Side-chain preferences of a minibinder against a hydroxylase

An arginine in a loop of the target hydroxylase marked this site, meeting both the first strand and the helix of a 67-residue starting minibinder. Nearby, the target's strands offered a hydrophobic patch bordered by charged residues. All structures and binding effects described here were predicted by computation, and none was measured in a laboratory.

Target sequence: MKIHYLEIVTADVESVCSAYEHSQNAHFSAPDEMLGGARTSVLSDGSMVGVRAPLRETETSVVRPYWLVEDIEKAVSDVQAQGAEIAVPPLEIPSKGKFAIYILGGTEQGFWQL

Starting binder: RRILRVLFFSEEGKLTREEMVEIVEEVEDGKIKILKEEKQKNGKVEIIKYYFKYKGAEWLLIIVYIN

Predicted structure:
Amino acid sequence: MKIHYLEIVTADVESVCSAYEHSQNAHFSAPDEMLGGARTSVLSDGSMVGVRAPLRETETSVVRPYWLVEDIEKAVSDVQAQGAEIAVPPLEIPSKGKFAIYILGGTEQGFWQL
Amino acid sequence: RRILRVLFFSEEGKLTREEMVEIVEEVEDGKIKILKEEKQKNGKVEIIKYYFKYKGAEWLLIIVYIN
């Protein structure tokens, strides 16, 4: 299973983007409103990283991986059976596929279905 | 409680980041007319869906809260 999208929520968007440009040869886009204003880069392995600021001061900084899956409903059901709490059930982002967010072991993670 | 995720959906509308920030603040402060509100709570997580109109478009705002 591979990461499709790595979501980085940080107040310091530009310094984080710069660090990835230097360390990963990333090239960040203009902000994408469908991803909460994230600037994104496709890395050499085909995975995408997105960096955005919180939308409210009560939104915490996070690094949240979204695992690529072929059947997001099955993936959510399976991880829930393993004790995960489903924070966001499968939701479509037009033109980008479906995603879900779960909490397991105190960590926030996700699934992405193209 | 804190915000885990915020999501905006519209068939026809677009928002800037600044508008997204303003709308979330106004929704939490009760300053926007909400046409419909749906709440779902599961353990530490509460999902609130807000249906509203903004600058001529229909919007769904989903705020995911966690304790």
């Amino acid at each position: 299973m591979k990461i499709h999208y790595l979501e980085i929520v940080t107040a310091d968007v530009e310094s984080v983007c710069s660090a990835y440009e230097h360390s990963q040869n990333a090239h960040f886009s203009a902000p994408d409103e469908m991803l909460g204003g994230a600037r994104t880069s496709v890395l050499s392995d085909g995975s995408m990283v997105g960096v955005r600021a919180p939308l409210r001061e009560t939104e915490t900084s996070v690094v949240r991986p979204y695992w690529l899956v072929e059947d997001i409903e099955k993936a959510v059901s399976d991880v829930q059976a393993q004790g995960a709490e489903i924070a966001v059930p499968p939701l479509e982002i037009p033109s980008k596929g479906k995603f879900a967010i779960y909490i397991l072991g105190g960590t926030e993670q996700g699934f992405w279905q193209l | 409680r804190r915000i885990l995720r915020v999501l905006f959906f519209s068939e026809e509308g677009k928002l800037t980041r600044e508008e997204m920030v303003e709308i979330v603040e106004e929704v939490e402060d009760g300053k926007i007319k909400i046409l419909k509100e749906e709440k779902q709570k599961n353990g530490k997580v509460e999902i609130i869906k807000y249906y509203f109109k903004y600058k001529g478009a229909e919007w769904l705002l989903i705020i995911v809260y966690i304790n």

The variant L7N, in the binder's first strand, was predicted to bind worse than the start. L7 had rested against target F99, whereas the asparagine variant could not be placed reliably. Losing a hydrophobic partner for that ring was a plausible cause.

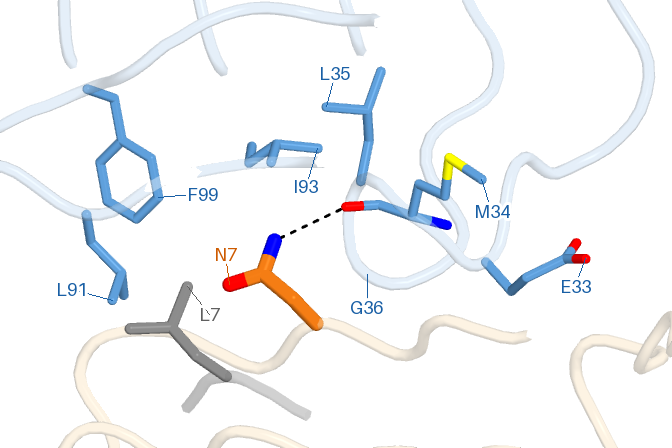
L7N near target M34, L91 and F99, with the old side chain gray, the new one orange and target residues blue. Here and below, any dashes link polar atoms that lie close in one sampled model; the text follows the consensus of the predictions, so the two can differ.

R5N/R17H/K44D came out behind the start in the prediction. In the first strand, N5 exchanged a salt bridge with target E7 for a hydrogen bond to target R52. In the helix, H17 lost the arginine's hydrogen bonds to the target backbone at A53 and P54. Loop residue D44 kept its backbone bond to target E85 but brought like charges together. Any of these could have contributed.

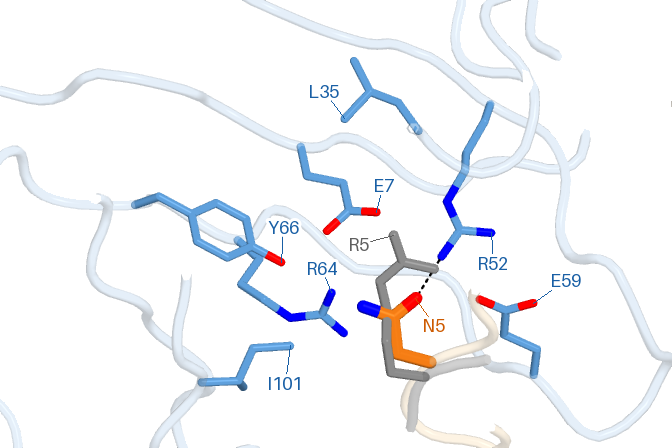
R5N among target E7, R52, R64 and I101.

With V21W in the helix, predicted binding was essentially unchanged. Valine had touched target L55, while tryptophan spread along P54 to E57. Binder E25 gained a salt bridge to target R56, but binder R17 lost its bonds to the target backbone, so gains and losses may have cancelled. The start remained the running best.

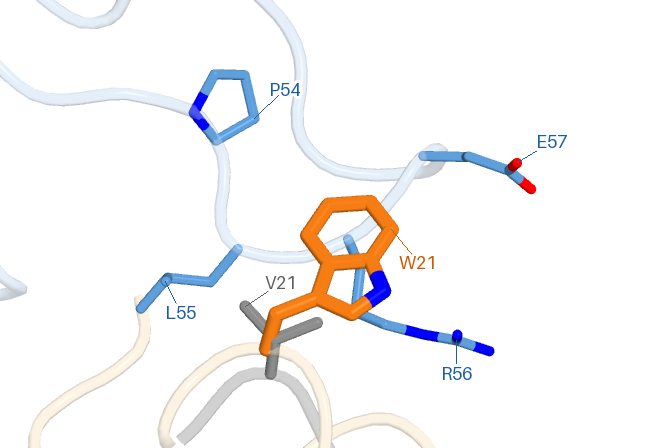
V21W beside target P54, L55, R56 and E57.

I47L, in the third strand, was predicted to improve binding greatly and was carried forward. Isoleucine had only grazed target A87 and P89, and leucine added an equally faint contact with V88. Moving the side-chain branch outward may have eased the fit, but the contacts did not explain so large a gain.

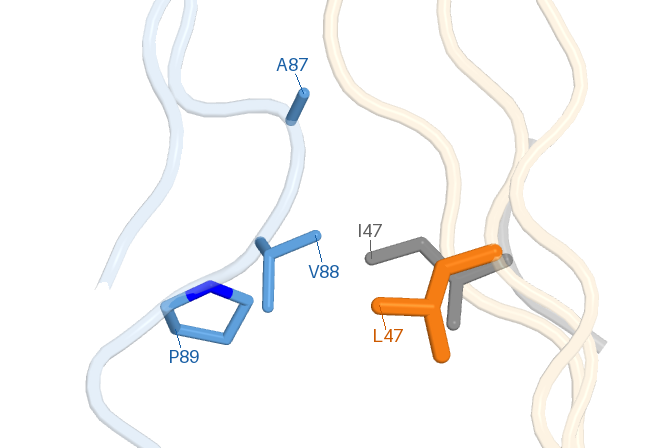
I47L beside target A87, V88 and P89.

The modelled interface deteriorated when R5V/N42A/V64S was added to this running best. V5 still met target I101 but gave up the salt bridge to E7, and binder L4 lost its I101 contact. A42, in the second strand, dropped a hydrogen bond to the target's I86 backbone. S64, in the fourth, traded nonpolar contact with target A87 and V88 for a bond to the A87 backbone. Removing a positive charge near target R52 and R64 apparently did not compensate.

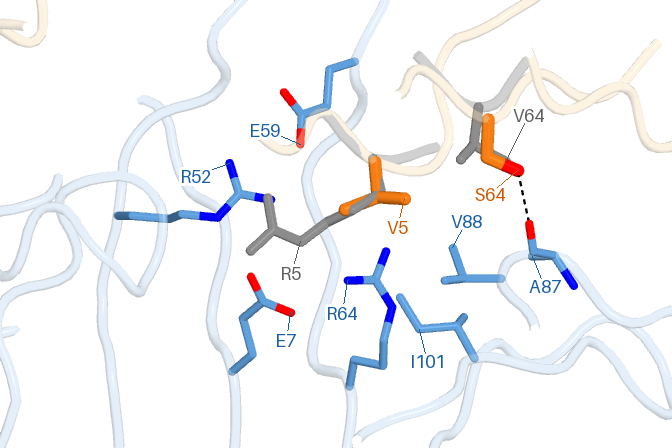
R5V and V64S with target E7, R52, A87, V88 and I101.

L4Y/M20F/V21L fell far behind the running best in the prediction. First-strand L4 had nestled among target A87, I101, I103 and E108, while in the helix M20 had brushed target E33 and L55, and V21 had leaned on L55. The larger side chains may have crowded the interface, but no dependable binding geometry emerged to show where.

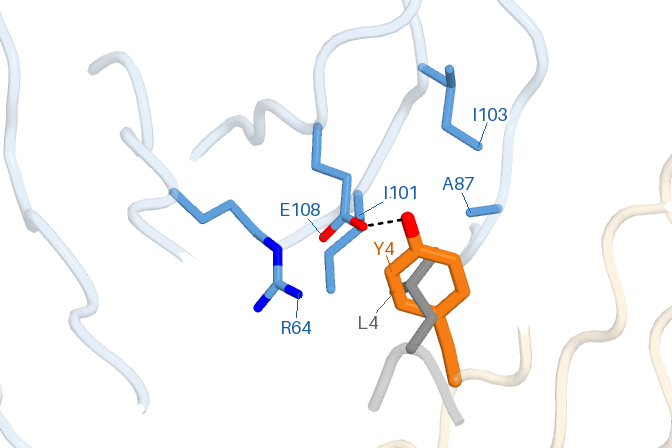
L4Y among target R64, A87, I101, I103 and E108.

L7N, now in the presence of L47, was predicted to bind far worse than the running best. Asparagine left target F99 and bonded to the backbone of target M34, while binder R17 lost its hold on target A53. New contacts from binder F9 and I62 to target I93 and L91 did not rescue it. Both backgrounds thus suggested a need for a nonpolar side chain against F99.

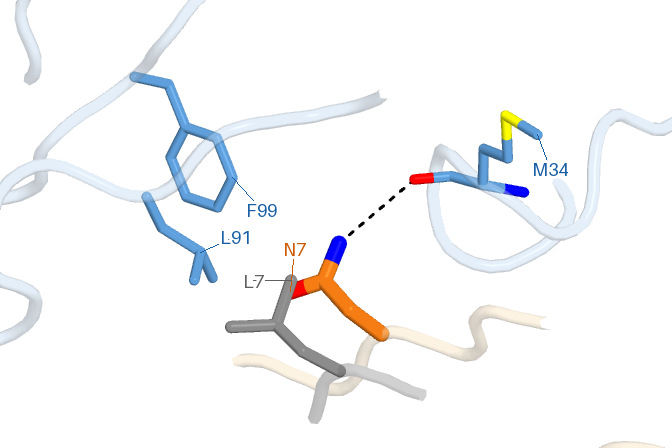
L7N with target M34, L91 and F99.

N42F, in the second strand, was predicted to impair binding severely. N42 had donated a hydrogen bond to the target's I86 backbone, which a phenyl ring cannot do. The variant's placement was too uncertain to assign new contacts.

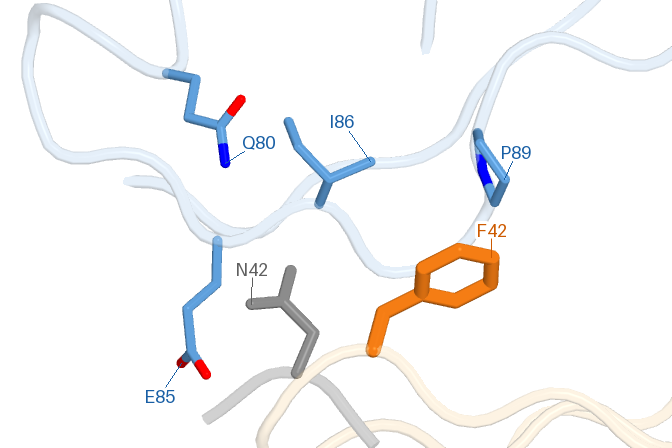
N42F near target Q80, E85, I86 and P89.

L15V/E25K/V45S came out ahead in the prediction and became the running best. Loop residue V15, like leucine, only skimmed target E33. In the helix, K25 stayed against target R56 but forfeited the glutamate's salt bridge, and third-strand S45 kept valine's contact with target A87. These contacts did not account for the gain, and no single substitution could be credited.

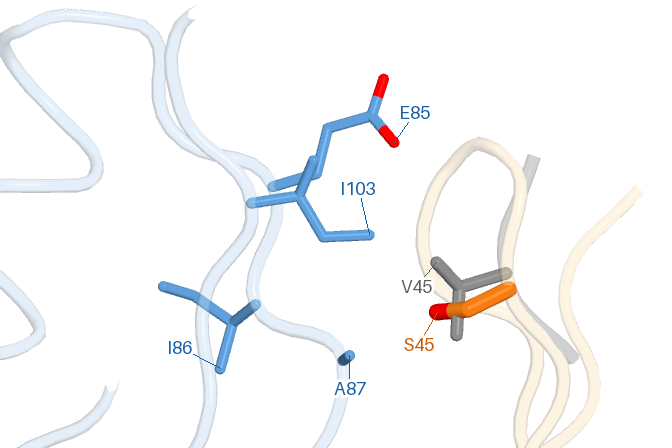
V45S beside target E85, I86, A87 and I103.

L61A, in the fourth strand, scored about level with the running best and was not kept. Neither side chain made lasting contact with the target, which probably explained the tolerance.

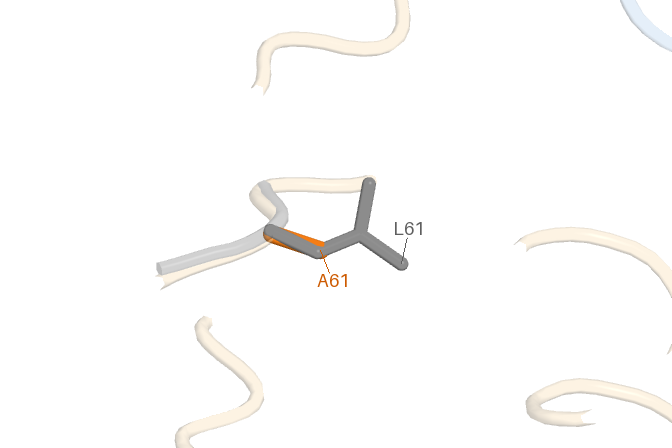
L61A, with no target residue close enough to be drawn.

V15L/R17A/V64T was predicted to bind worse than the running best. Restored L15 remained at the fringe of target E33, and T64 preserved contact with target A87 and V88, though with a more polar side chain. The clearest loss was at A17, which could not reproduce the arginine's hydrogen bonds to target A53 and P54. That was a likely cause, although it was not isolated.

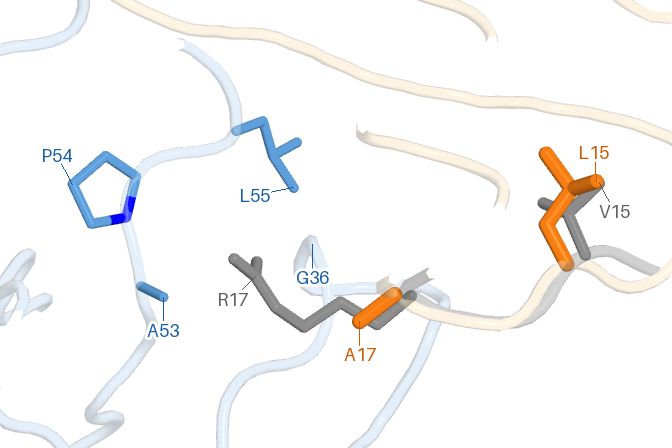
R17A and V15L with target G36, A53, P54 and L55.

With K25D/G43R/I62L, the modelled interface deteriorated sharply. D25 formed a salt bridge with target R56, where lysine had simply lain against it. Loop residue R43 turned a faint contact with target E85 into a backbone hydrogen bond, and fourth-strand L62 stayed marginal to target L91. Binder S45 lost contact with target A87, but other contacts were gained, leaving the size of the decline unexplained.

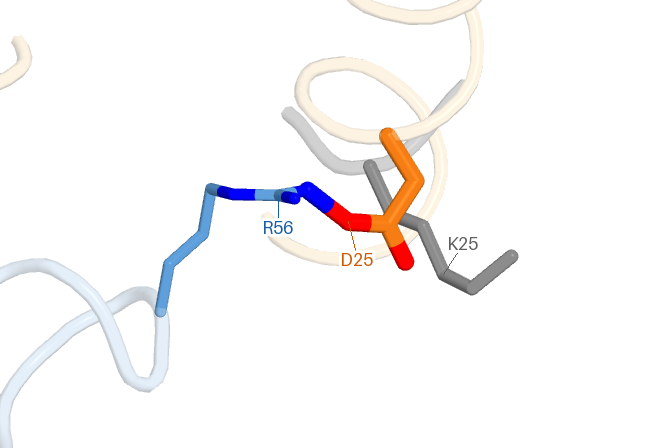
K25D beside target R56.

S45Y scored far below the running best in the prediction. Serine had met target A87, whereas tyrosine also reached I103 and hydrogen-bonded to E85. Meanwhile binder K44 lost its backbone bond to target E85, and binder R2 its salt bridge to target E108. Since valine and serine had both been accommodated here, the bulky ring may have displaced its surroundings.

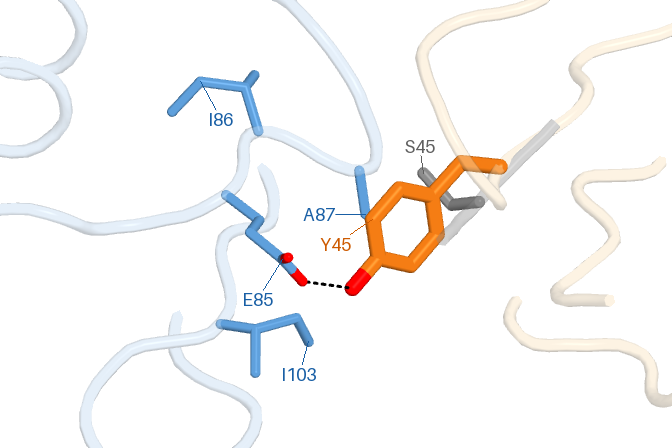
S45Y among target E85, I86, A87 and I103.

N42F, this time on the design carrying L15V/E25K/V45S, came out behind in the prediction. Here N42 had only loose contact with target E85 to A87, so a lost hydrogen bond could not explain both N42F results. The ring settled on target P89 and new hydrogen bonds appeared elsewhere, but binder V64 lost target A87 and binder R17 lost target L55. Poorly accommodated bulk was an explanation consistent with both backgrounds.

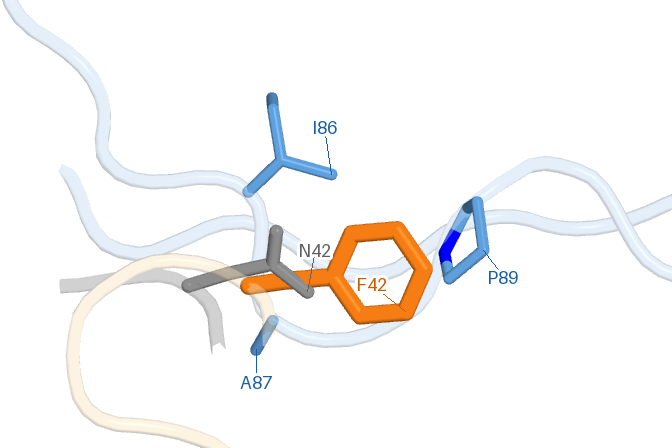
N42F beside target I86, A87 and P89.

L4M/V24E/Q40L was predicted to bind much worse than the running best. M4 retained the backbone bond to target R64 but shifted from I101 toward A87 and I103. In the helix, E24 added a salt bridge to target R56, and second-strand L40 closed on target P89. Binder K25 and V64, however, lost contact with target R56 and A87, respectively. Disturbed packing may have outweighed the new charge pair.

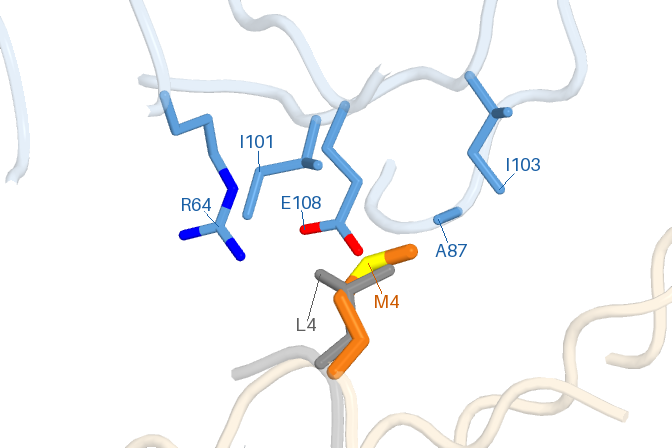
L4M among target R64, A87, I101, I103 and E108.

E28W, in the helix, was predicted to impair binding greatly. E28 had formed a salt bridge with target R56, and the tryptophan variant had no trustworthy placement. Either the missing charge or the added bulk could have been responsible.

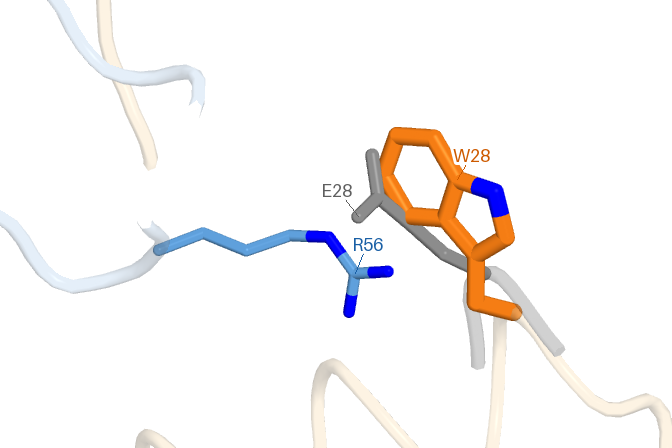
E28W beside target R56.

The best design overall carried L15V/E25K/V45S/I47L. It was predicted to bind far better than the start, with a confidently modelled interface.

Final binder: RRILRVLFFSEEGKVTREEMVEIVKEVEDGKIKILKEEKQKNGKSELIKYYFKYKGAEWLLIIVYIN

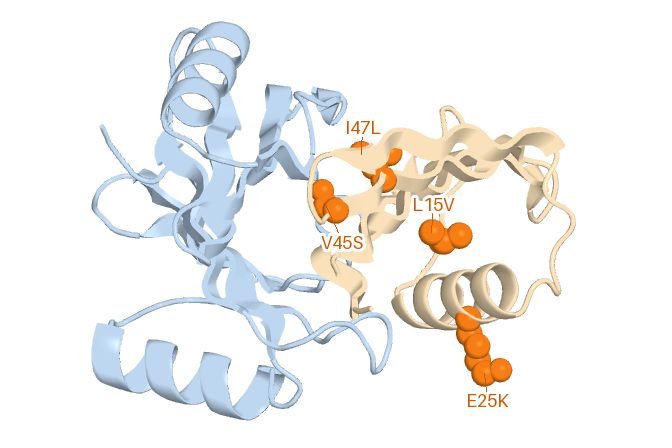
The final complex, with the target pale blue, the binder pale orange and side chains that differ from the start as orange spheres.

The predictions favored keeping the binder's first strand intact, with I3 and L4 hydrogen-bonding through their backbones to target T58 and R64. They also favored leucines at positions 4 and 7 against target I101 and F99, and the best design kept arginines at 2 and 5 opposite target E108 and E7. In the helix, the preferred arrangement had R17 reaching the target backbone at A53 and P54, a nonpolar residue at 21 on target L55, and an acid at 28 facing target R56. Support for positions 4, 5 and 17 came only from combined substitutions, and position 2 was never varied.

Along target E85 to P89, the predictions favored leucine at binder position 47, the only gain traced to a single substitution, with compact residues at 42 and 45 and valine at 64. They argued against aromatic rings at 28, 42 and 45, and against asparagine at 7. Extra polar contacts were no guarantee of improvement: variants that added salt bridges to target R56 from position 24 or 25, alongside other substitutions, were predicted to bind far worse.